# Mutating a nanobody against the thioredoxin domain of TxlA

The target was the thioredoxin domain of the thiol:disulfide interchange protein TxlA homolog from Synechocystis sp.

Target sequence: SLEAQAQRAIPLATALDNGRPTLVEFYADWCTSCQAMAPDLAELKKNYGGSVNFAMLNVDNNKWLPEVLRYRVDGIPHFVYLDDTGTAIAESIGEQPLRVLEQNITALVA

Starting nanobody, numbered sequentially along the chain: DVQLQESGGGLVQAGGSLRLSCAASGSIDDLKILGWWRQAPGKEREFVARIISDGTINLADSVKGRFTISIDSAENTLALQMNRLKPEDTAVYYCFAMRQRSYWGQGTQVTVSS

Structure prediction before any mutation:
Amino acid sequence: SLEAQAQRAIPLATALDNGRPTLVEFYADWCTSCQAMAPDLAELKKNYGGSVNFAMLNVDNNKWLPEVLRYRVDGIPHFVYLDDTGTAIAESIGEQPLRVLEQNITALVA
Amino acid sequence: DVQLQESGGGLVQAGGSLRLSCAASGSIDDLKILGWWRQAPGKEREFVARIISDGTINLADSVKGRFTISIDSAENTLALQMNRLKPEDTAVYYCFAMRQRSYWGQGTQVTVSS
Repeated sequence: SLEAQAQRAIPLATALDNGRPTLVEFYADWCTSCQAMAPDLAELKKNYGGSVNFAMLNVDNNKWLPEVLRYRVDGIPHFVYLDDTGTAIAESIGEQPLRVLEQNITALVA
Repeated sequence: DVQLQESGGGLVQAGGSLRLSCAASGSIDDLKILGWWRQAPGKEREFVARIISDGTINLADSVKGRFTISIDSAENTLALQMNRLKPEDTAVYYCFAMRQRSYWGQGTQVTVSS
């Protein structure tokens, strides 16, 4: 489930410090598109979790307002692809097919 | 499919007050995050205030103690009460809402003269 994924997700600070690229998902518990994508993201975590961090930032959490502003989060789900130095190199906005997410993730680890 | 229209902007002397309103085309109760952002000339759009899905209010540090955000259920509007205005508050103020996608109003100019 989306909530279970969020509870188990790597903290962003840890993800930015461990030398791996990171997929950041901006979400909210009330986001039906985010819920619909959760199974696809679970599959990606299974396949890429050894090489890519998967961080989840709840837009309702005031702690993440700086990140919401920084990445101009204008709708959810919103995905930001960070390279191993923490630099954003791509983003995906709104509900996406699994293949689009996977394309960006494979580009991130290449 | 959600339209937002701001009103209440204008010219005011420093120390004065203004109240902005934002009317939504549908029920405001269906929106999950409601808020105000502002943009001064030559600067990036910045956060001012919001009400999130559980009713919690967040305010930018620069406006705490001076601005109050509220929902007027009877009028189906979001309001921003701005007190003790400063020239630094001069900006176009945008109403913002999120249900899943974000929606923005056209903006209303607030000008604070010294």

All structures and binding effects described here were predicted by computation, and none was measured.

## Trial 1: R50Y

R50Y, in CDR2, was predicted to impair binding. The binder's R50 had hydrogen-bonded to the backbone of target V59 and rested against target L65, whereas the tyrosine variant could not be placed reliably. A rigid ring probably could not reproduce arginine's flexible reach. The starting design remained the current lead.

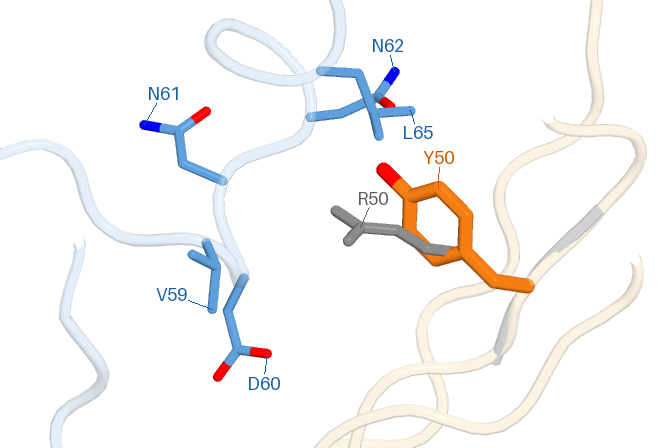
R50Y laid onto the earlier pose near target V59, D60 and L65, with the old side chain gray, the new one orange and target residues blue. Only one of the repeated predictions is pictured each time, with dashes for its possible hydrogen bonds; only those that persist from model to model count as bonds in the text.

## Trial 2: K32Y

K32Y, in CDR1, underperformed in silico and was dropped. The binder's K32 had lain against target W30, as lysine's hydrocarbon stem often does with an aromatic ring. Tyrosine can also pack against tryptophan, but no dependable binding geometry emerged, so the contacts did not explain the loss.

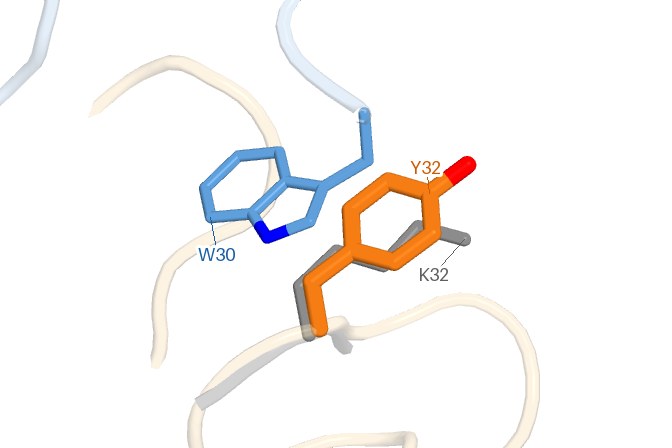
K32Y beside target W30.

## Trial 3: R50I

With R50I, the nanobody was predicted to bind worse than the current lead, and its position on the target became uncertain. Isoleucine might have suited target L65, but its side chain had no donor to replace arginine's hydrogen bond to the V59 backbone.

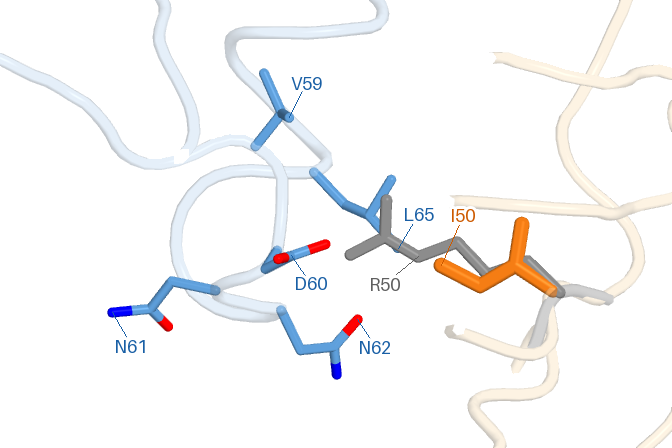
R50I laid onto the earlier pose near target V59, D60 and L65.

## Trial 4: N58V

The CDR2 mutation N58V was predicted to impair binding and was set aside. The binder's N58 had touched target N62, while the valine variant yielded no trustworthy complex. A branched, nonpolar side chain may have been a poor neighbor for this polar loop.

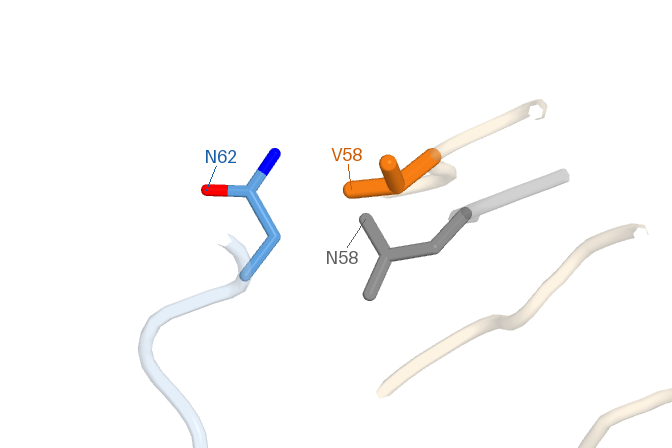
N58V beside target N62.

## Trial 5: S53D

S53D, also in CDR2, underperformed the current lead in silico. The binder's S53 had formed a hydrogen bond with target D60, and with aspartate there the binding mode was unresolved. Replacing a hydroxyl donor with a carboxylate probably removed that bond and brought like charges together.

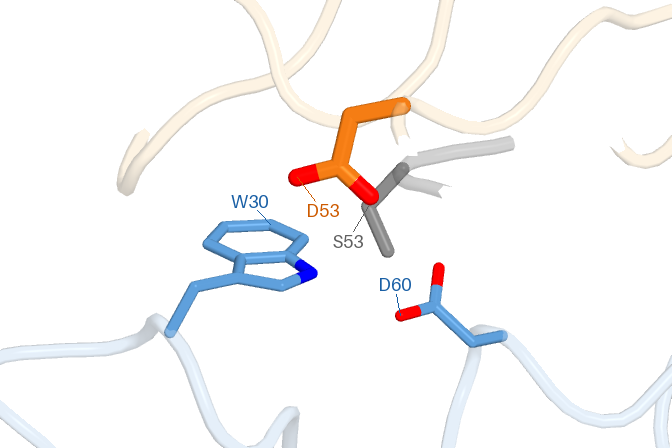
S53D laid onto the earlier pose near target W30 and D60.

## Trial 6: K32S

K32S was predicted to bind worse and was not kept. Lysine's contact with target W30 gave way to a complex that could not be modelled with confidence. Serine may have been too short to cover the ring, although the tyrosine result suggested that bulk alone was not enough.

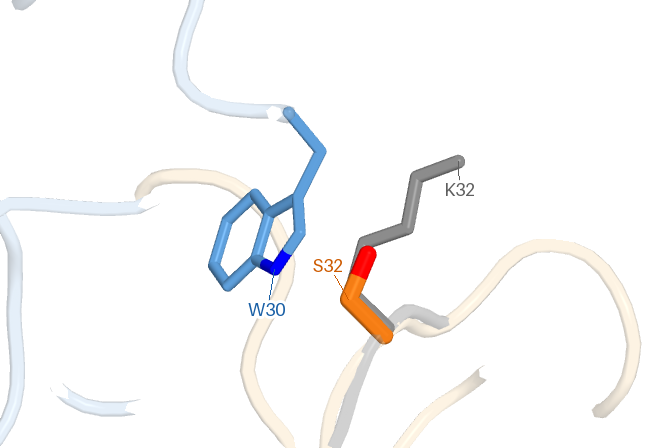
K32S beside target W30.

## Trial 7: R50K

Although it preserved the positive charge, R50K was predicted to impair binding, and no reliable arrangement was found. Lysine is shorter than arginine and lacks its flat guanidinium group, so it may have been unable to reach the target's V59 backbone while lying along L65.

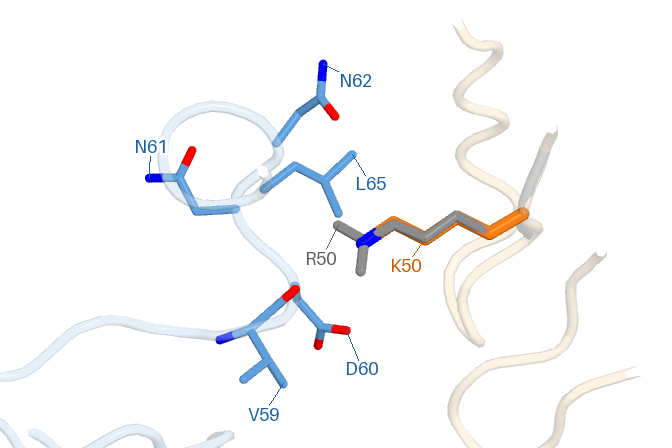
R50K laid onto the earlier pose near target V59, D60 and L65.

## Trial 8: R50L

R50L underperformed in silico, leaving the starting design as the current lead. The variant had no well-defined placement. Like isoleucine, leucine offered a hydrophobic partner for target L65 but no side-chain hydrogen bond to V59, again suggesting that the site needed both.

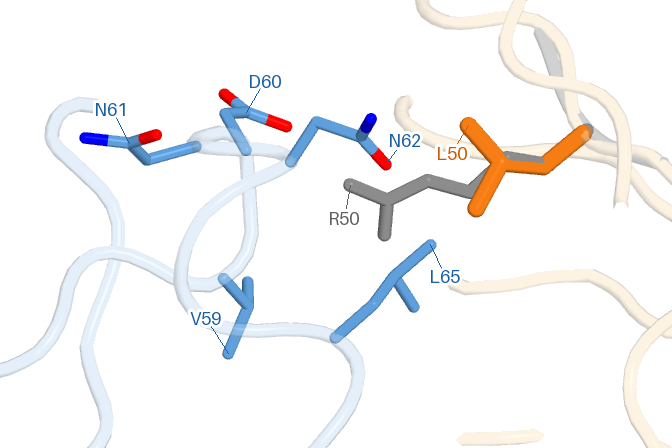
R50L laid onto the earlier pose near target V59, D60 and L65.

## Trial 9: N58D

N58D was predicted to improve binding, and the variant became the current lead. The binder's D58 touched target N62 just as asparagine had, while elsewhere binder Q100 lost its hydrogen bond to target T32. These contacts did not explain the gain. Aspartate did preserve the size and polarity of asparagine, which valine had not.

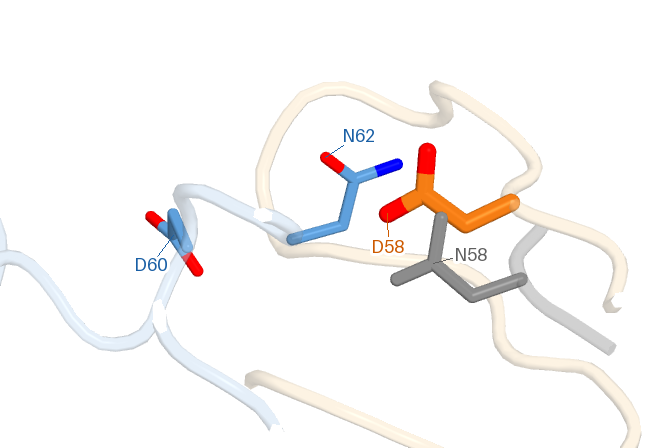
N58D near target D60 and N62.

## Trial 10: K32P

A large predicted loss of binding followed K32P, which was discarded. Lysine had leaned on target W30, but the proline variant could not be positioned with any certainty. Proline removed the long side chain and restricted the backbone, which may also have distorted CDR1.

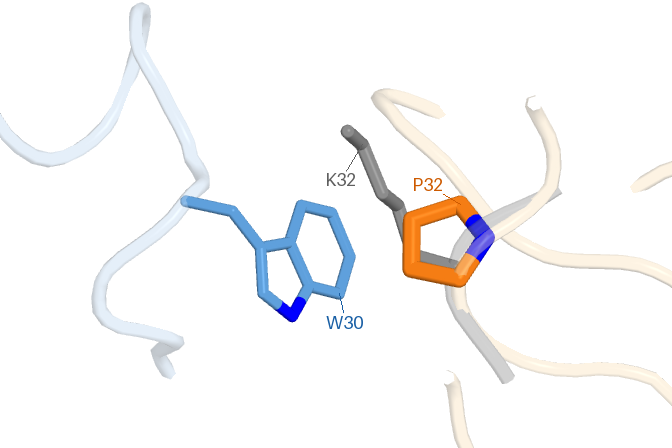
K32P beside target W30.

## Trial 11: Q100E

Q100E, in CDR3, outperformed the current lead in silico and was carried forward with N58D. The binder's Q100 had hydrogen-bonded to target S33 and made a backbone-to-backbone hydrogen bond with I76. E100 kept these interactions, added hydrogen bonds to the T32 side chain and the backbones of T32 and S33, and nestled against C31.

Target T32 and S33 sat at the start of a helix, where backbone NH groups typically lack partners. A carboxylate can accept hydrogen bonds from those groups and from nearby hydroxyls, which probably explained its advantage over an amide.

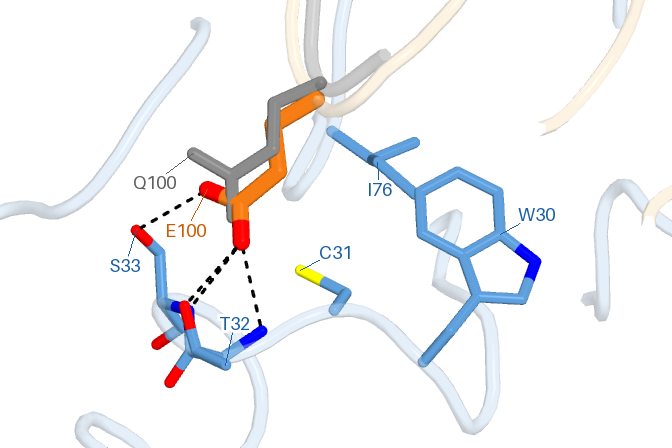
Q100E among target W30, C31, T32, S33 and I76.

## Trial 12: R50Y

Made on the lead carrying N58D and Q100E, R50Y was predicted to bind far worse and was dropped. Here the binder's R50 touched target D60 and hydrogen-bonded to its backbone, in addition to engaging V59 and L65. The tyrosine variant again lacked a credible placement, so the gains elsewhere evidently did not make arginine dispensable.

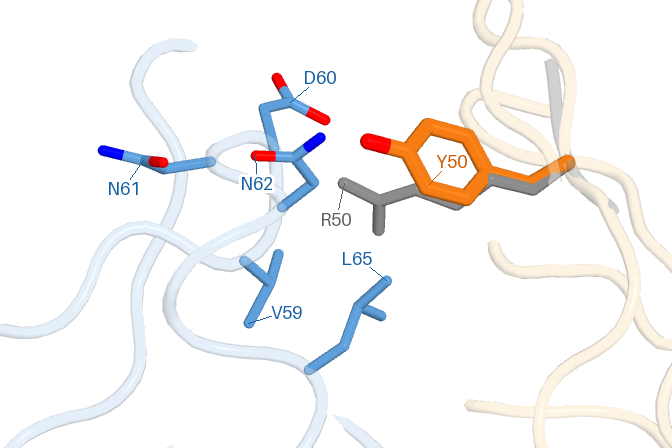
R50Y laid onto the earlier pose near target V59, D60 and L65.

## Trial 13: S102G

The CDR3 mutation S102G was predicted to improve binding greatly and joined N58D and Q100E in the current lead. The binder's S102 had pressed against target D74 and formed a backbone-to-backbone hydrogen bond with it. Glycine retained only the hydrogen bond.

Contacts also shifted farther away. Binder F47 reached target L69, the backbone of binder S53 gained a hydrogen bond to target D60, and binder D58 moved from target N62 to L65, while binder R50 lost its contacts with D60. Removing the side chain may have relieved crowding or backbone strain, letting the whole nanobody settle differently.

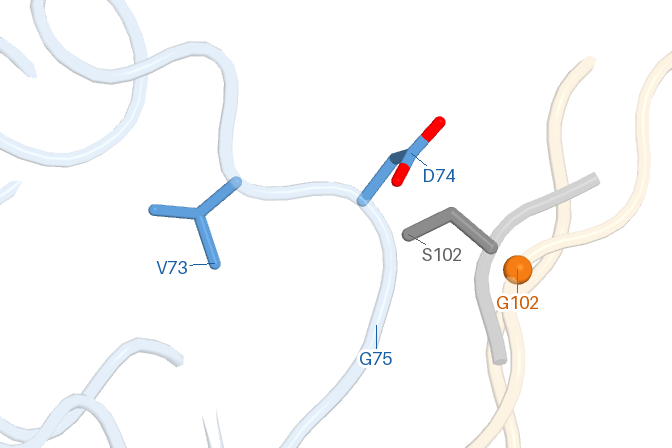
S102G beside target V73, D74 and G75.

## Trial 14: E100K

E100K badly underperformed in silico and was not retained. The binder's E100 had accepted hydrogen bonds from target T32 and S33, whereas the lysine variant had no convincing bound structure. Reversing the charge probably set a positive donor against a helix end that favored negative acceptors.

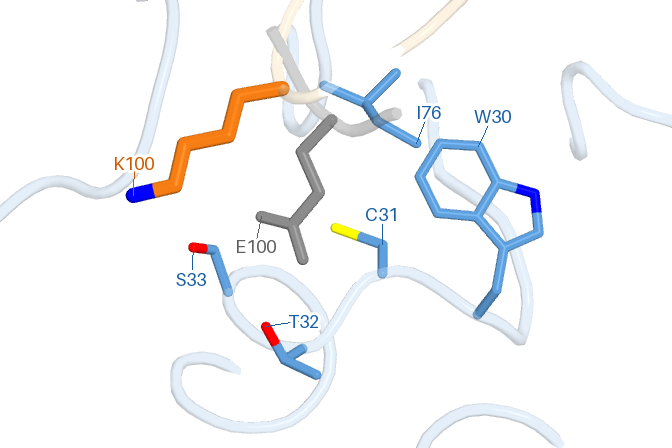
E100K near target C31, T32, S33 and I76.

## Trial 15: I33E

I33E, in CDR1, was predicted to impair binding severely, so the current lead stood. The binder's I33 had fitted against target W30 and V59, and with glutamate the model gave no secure placement. A charge on this hydrophobic patch would probably be costly to bury, and nearby target D60 may have repelled it.

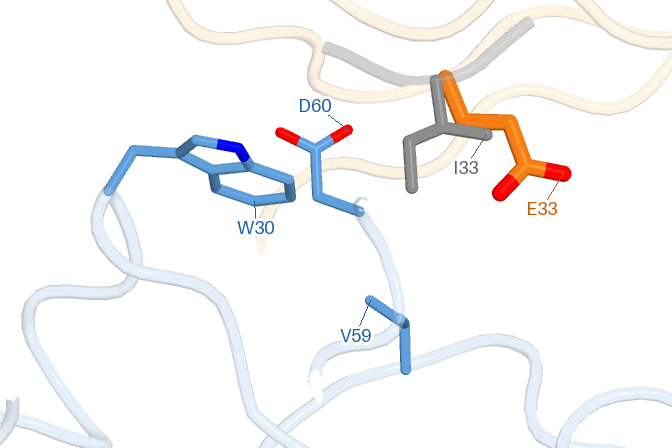
I33E laid onto the earlier pose near target W30, V59 and D60.

## Trial 16: R101K

R101K, in CDR3, left predicted binding essentially unchanged and was not adopted. Arginine and lysine alike only grazed target D74 and G75. The swap that had been costly at binder position 50 was tolerated here, probably because this side chain contributed little to the interface.

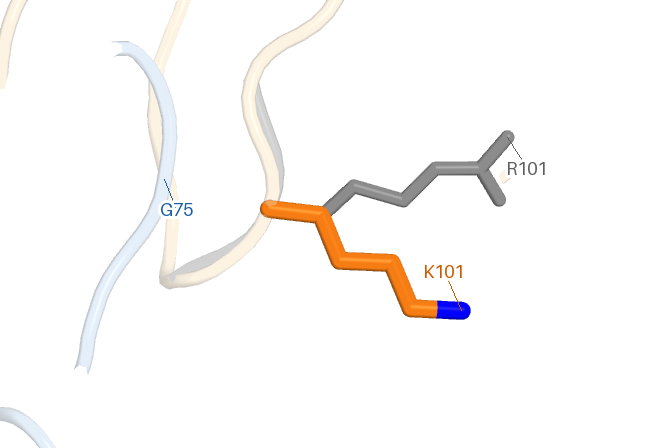
R101K near target G75.

## Trial 17: E100T

With E100T, the nanobody was predicted to bind much worse than the current lead. Threonine kept the backbone hydrogen bond with target I76 but lost glutamate's contacts with C31, T32 and S33, presumably because it was too short and uncharged.

Elsewhere, binder I33 left target V59, and the backbone of binder S53 lost its bond to target D60. Binder D58 returned from target L65 to N62, and binder R50 regained its bond to the D60 backbone, partly reversing the shift seen with S102G.

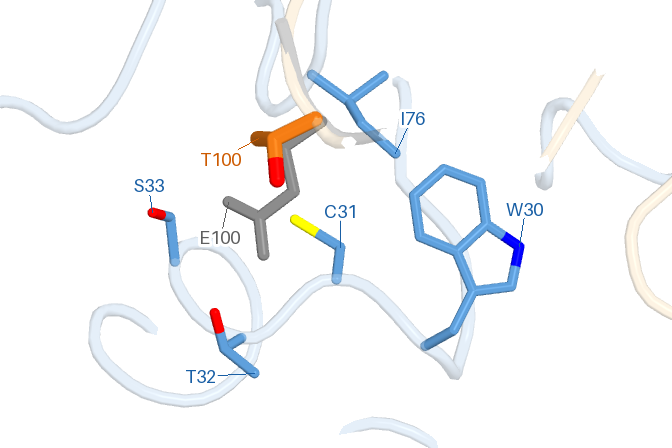
E100T near target C31, T32, S33 and I76.

## Trial 18: E100N

E100N underperformed by a wide margin in silico and was dropped. Asparagine merely brushed target I76, keeping none of glutamate's hydrogen bonds. Binder I33 and D58 also lost touch with target V59 and L65, respectively, and the backbone of binder S53 released target D60. Together with the glutamine and threonine results, this suggested that both length and negative charge mattered.

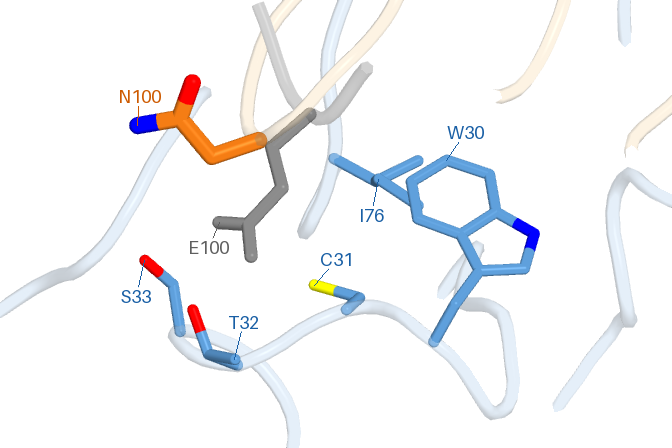
E100N near target C31, T32, S33 and I76.

## The final design

The best design overall combined N58D, Q100E and S102G. It was predicted to bind far better than the starting nanobody, and its interface was modelled with confidence.

Final sequence: DVQLQESGGGLVQAGGSLRLSCAASGSIDDLKILGWWRQAPGKEREFVARIISDGTIDLADSVKGRFTISIDSAENTLALQMNRLKPEDTAVYYCFAMRERGYWGQGTQVTVSS

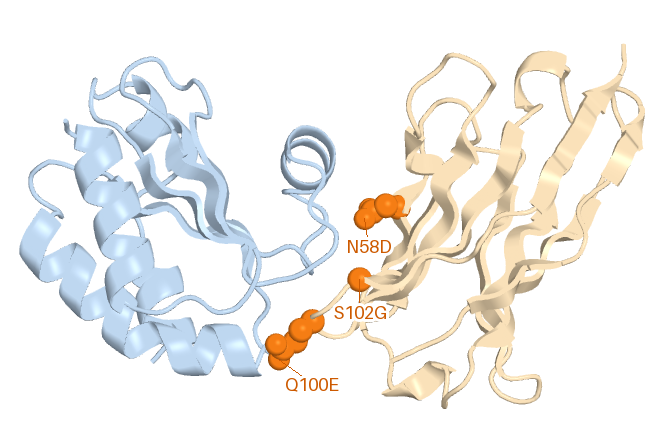
The final complex, with the target pale blue, the binder pale orange and the side chains that differ from the start shown as orange spheres.

## What this target wants from a binder

In CDR3, the predictions favored glutamate at binder position 100, with the reach and charge to engage target T32 and S33 while its backbone paired with I76. Glutamine was less suitable, and lysine, threonine and asparagine were strongly disfavored. At binder position 102, they favored glycine over serine, preserving the backbone bond to target D74. Position 101 accepted arginine or lysine.

In CDR1, they favored lysine at position 32 against target W30, over tyrosine, serine and especially proline. Position 33 did far better with hydrophobic isoleucine against target W30 and V59 than with glutamate.

In CDR2, they favored arginine at position 50, spanning the target's V59 backbone and L65, and even lysine was no substitute. Position 53 preferred serine's hydroxyl to a negative charge facing target D60. Position 58 preferred aspartate to asparagine, and asparagine to valine.

Other binder residues completed the modelled interface but were never varied. W37 and F47 covered the target's L65 and L69 patch, I52 and T56 met the loop from D60 to N62, M98 lay against W30 and D74 to I76, and F96 and W104 engaged D74. Overall, the predictions favored nonpolar surfaces against the target's hydrophobic residues, well-placed hydrogen bonds to its backbone, and a negative charge at its helix start, while disfavoring carboxylates at binder positions 33 and 53.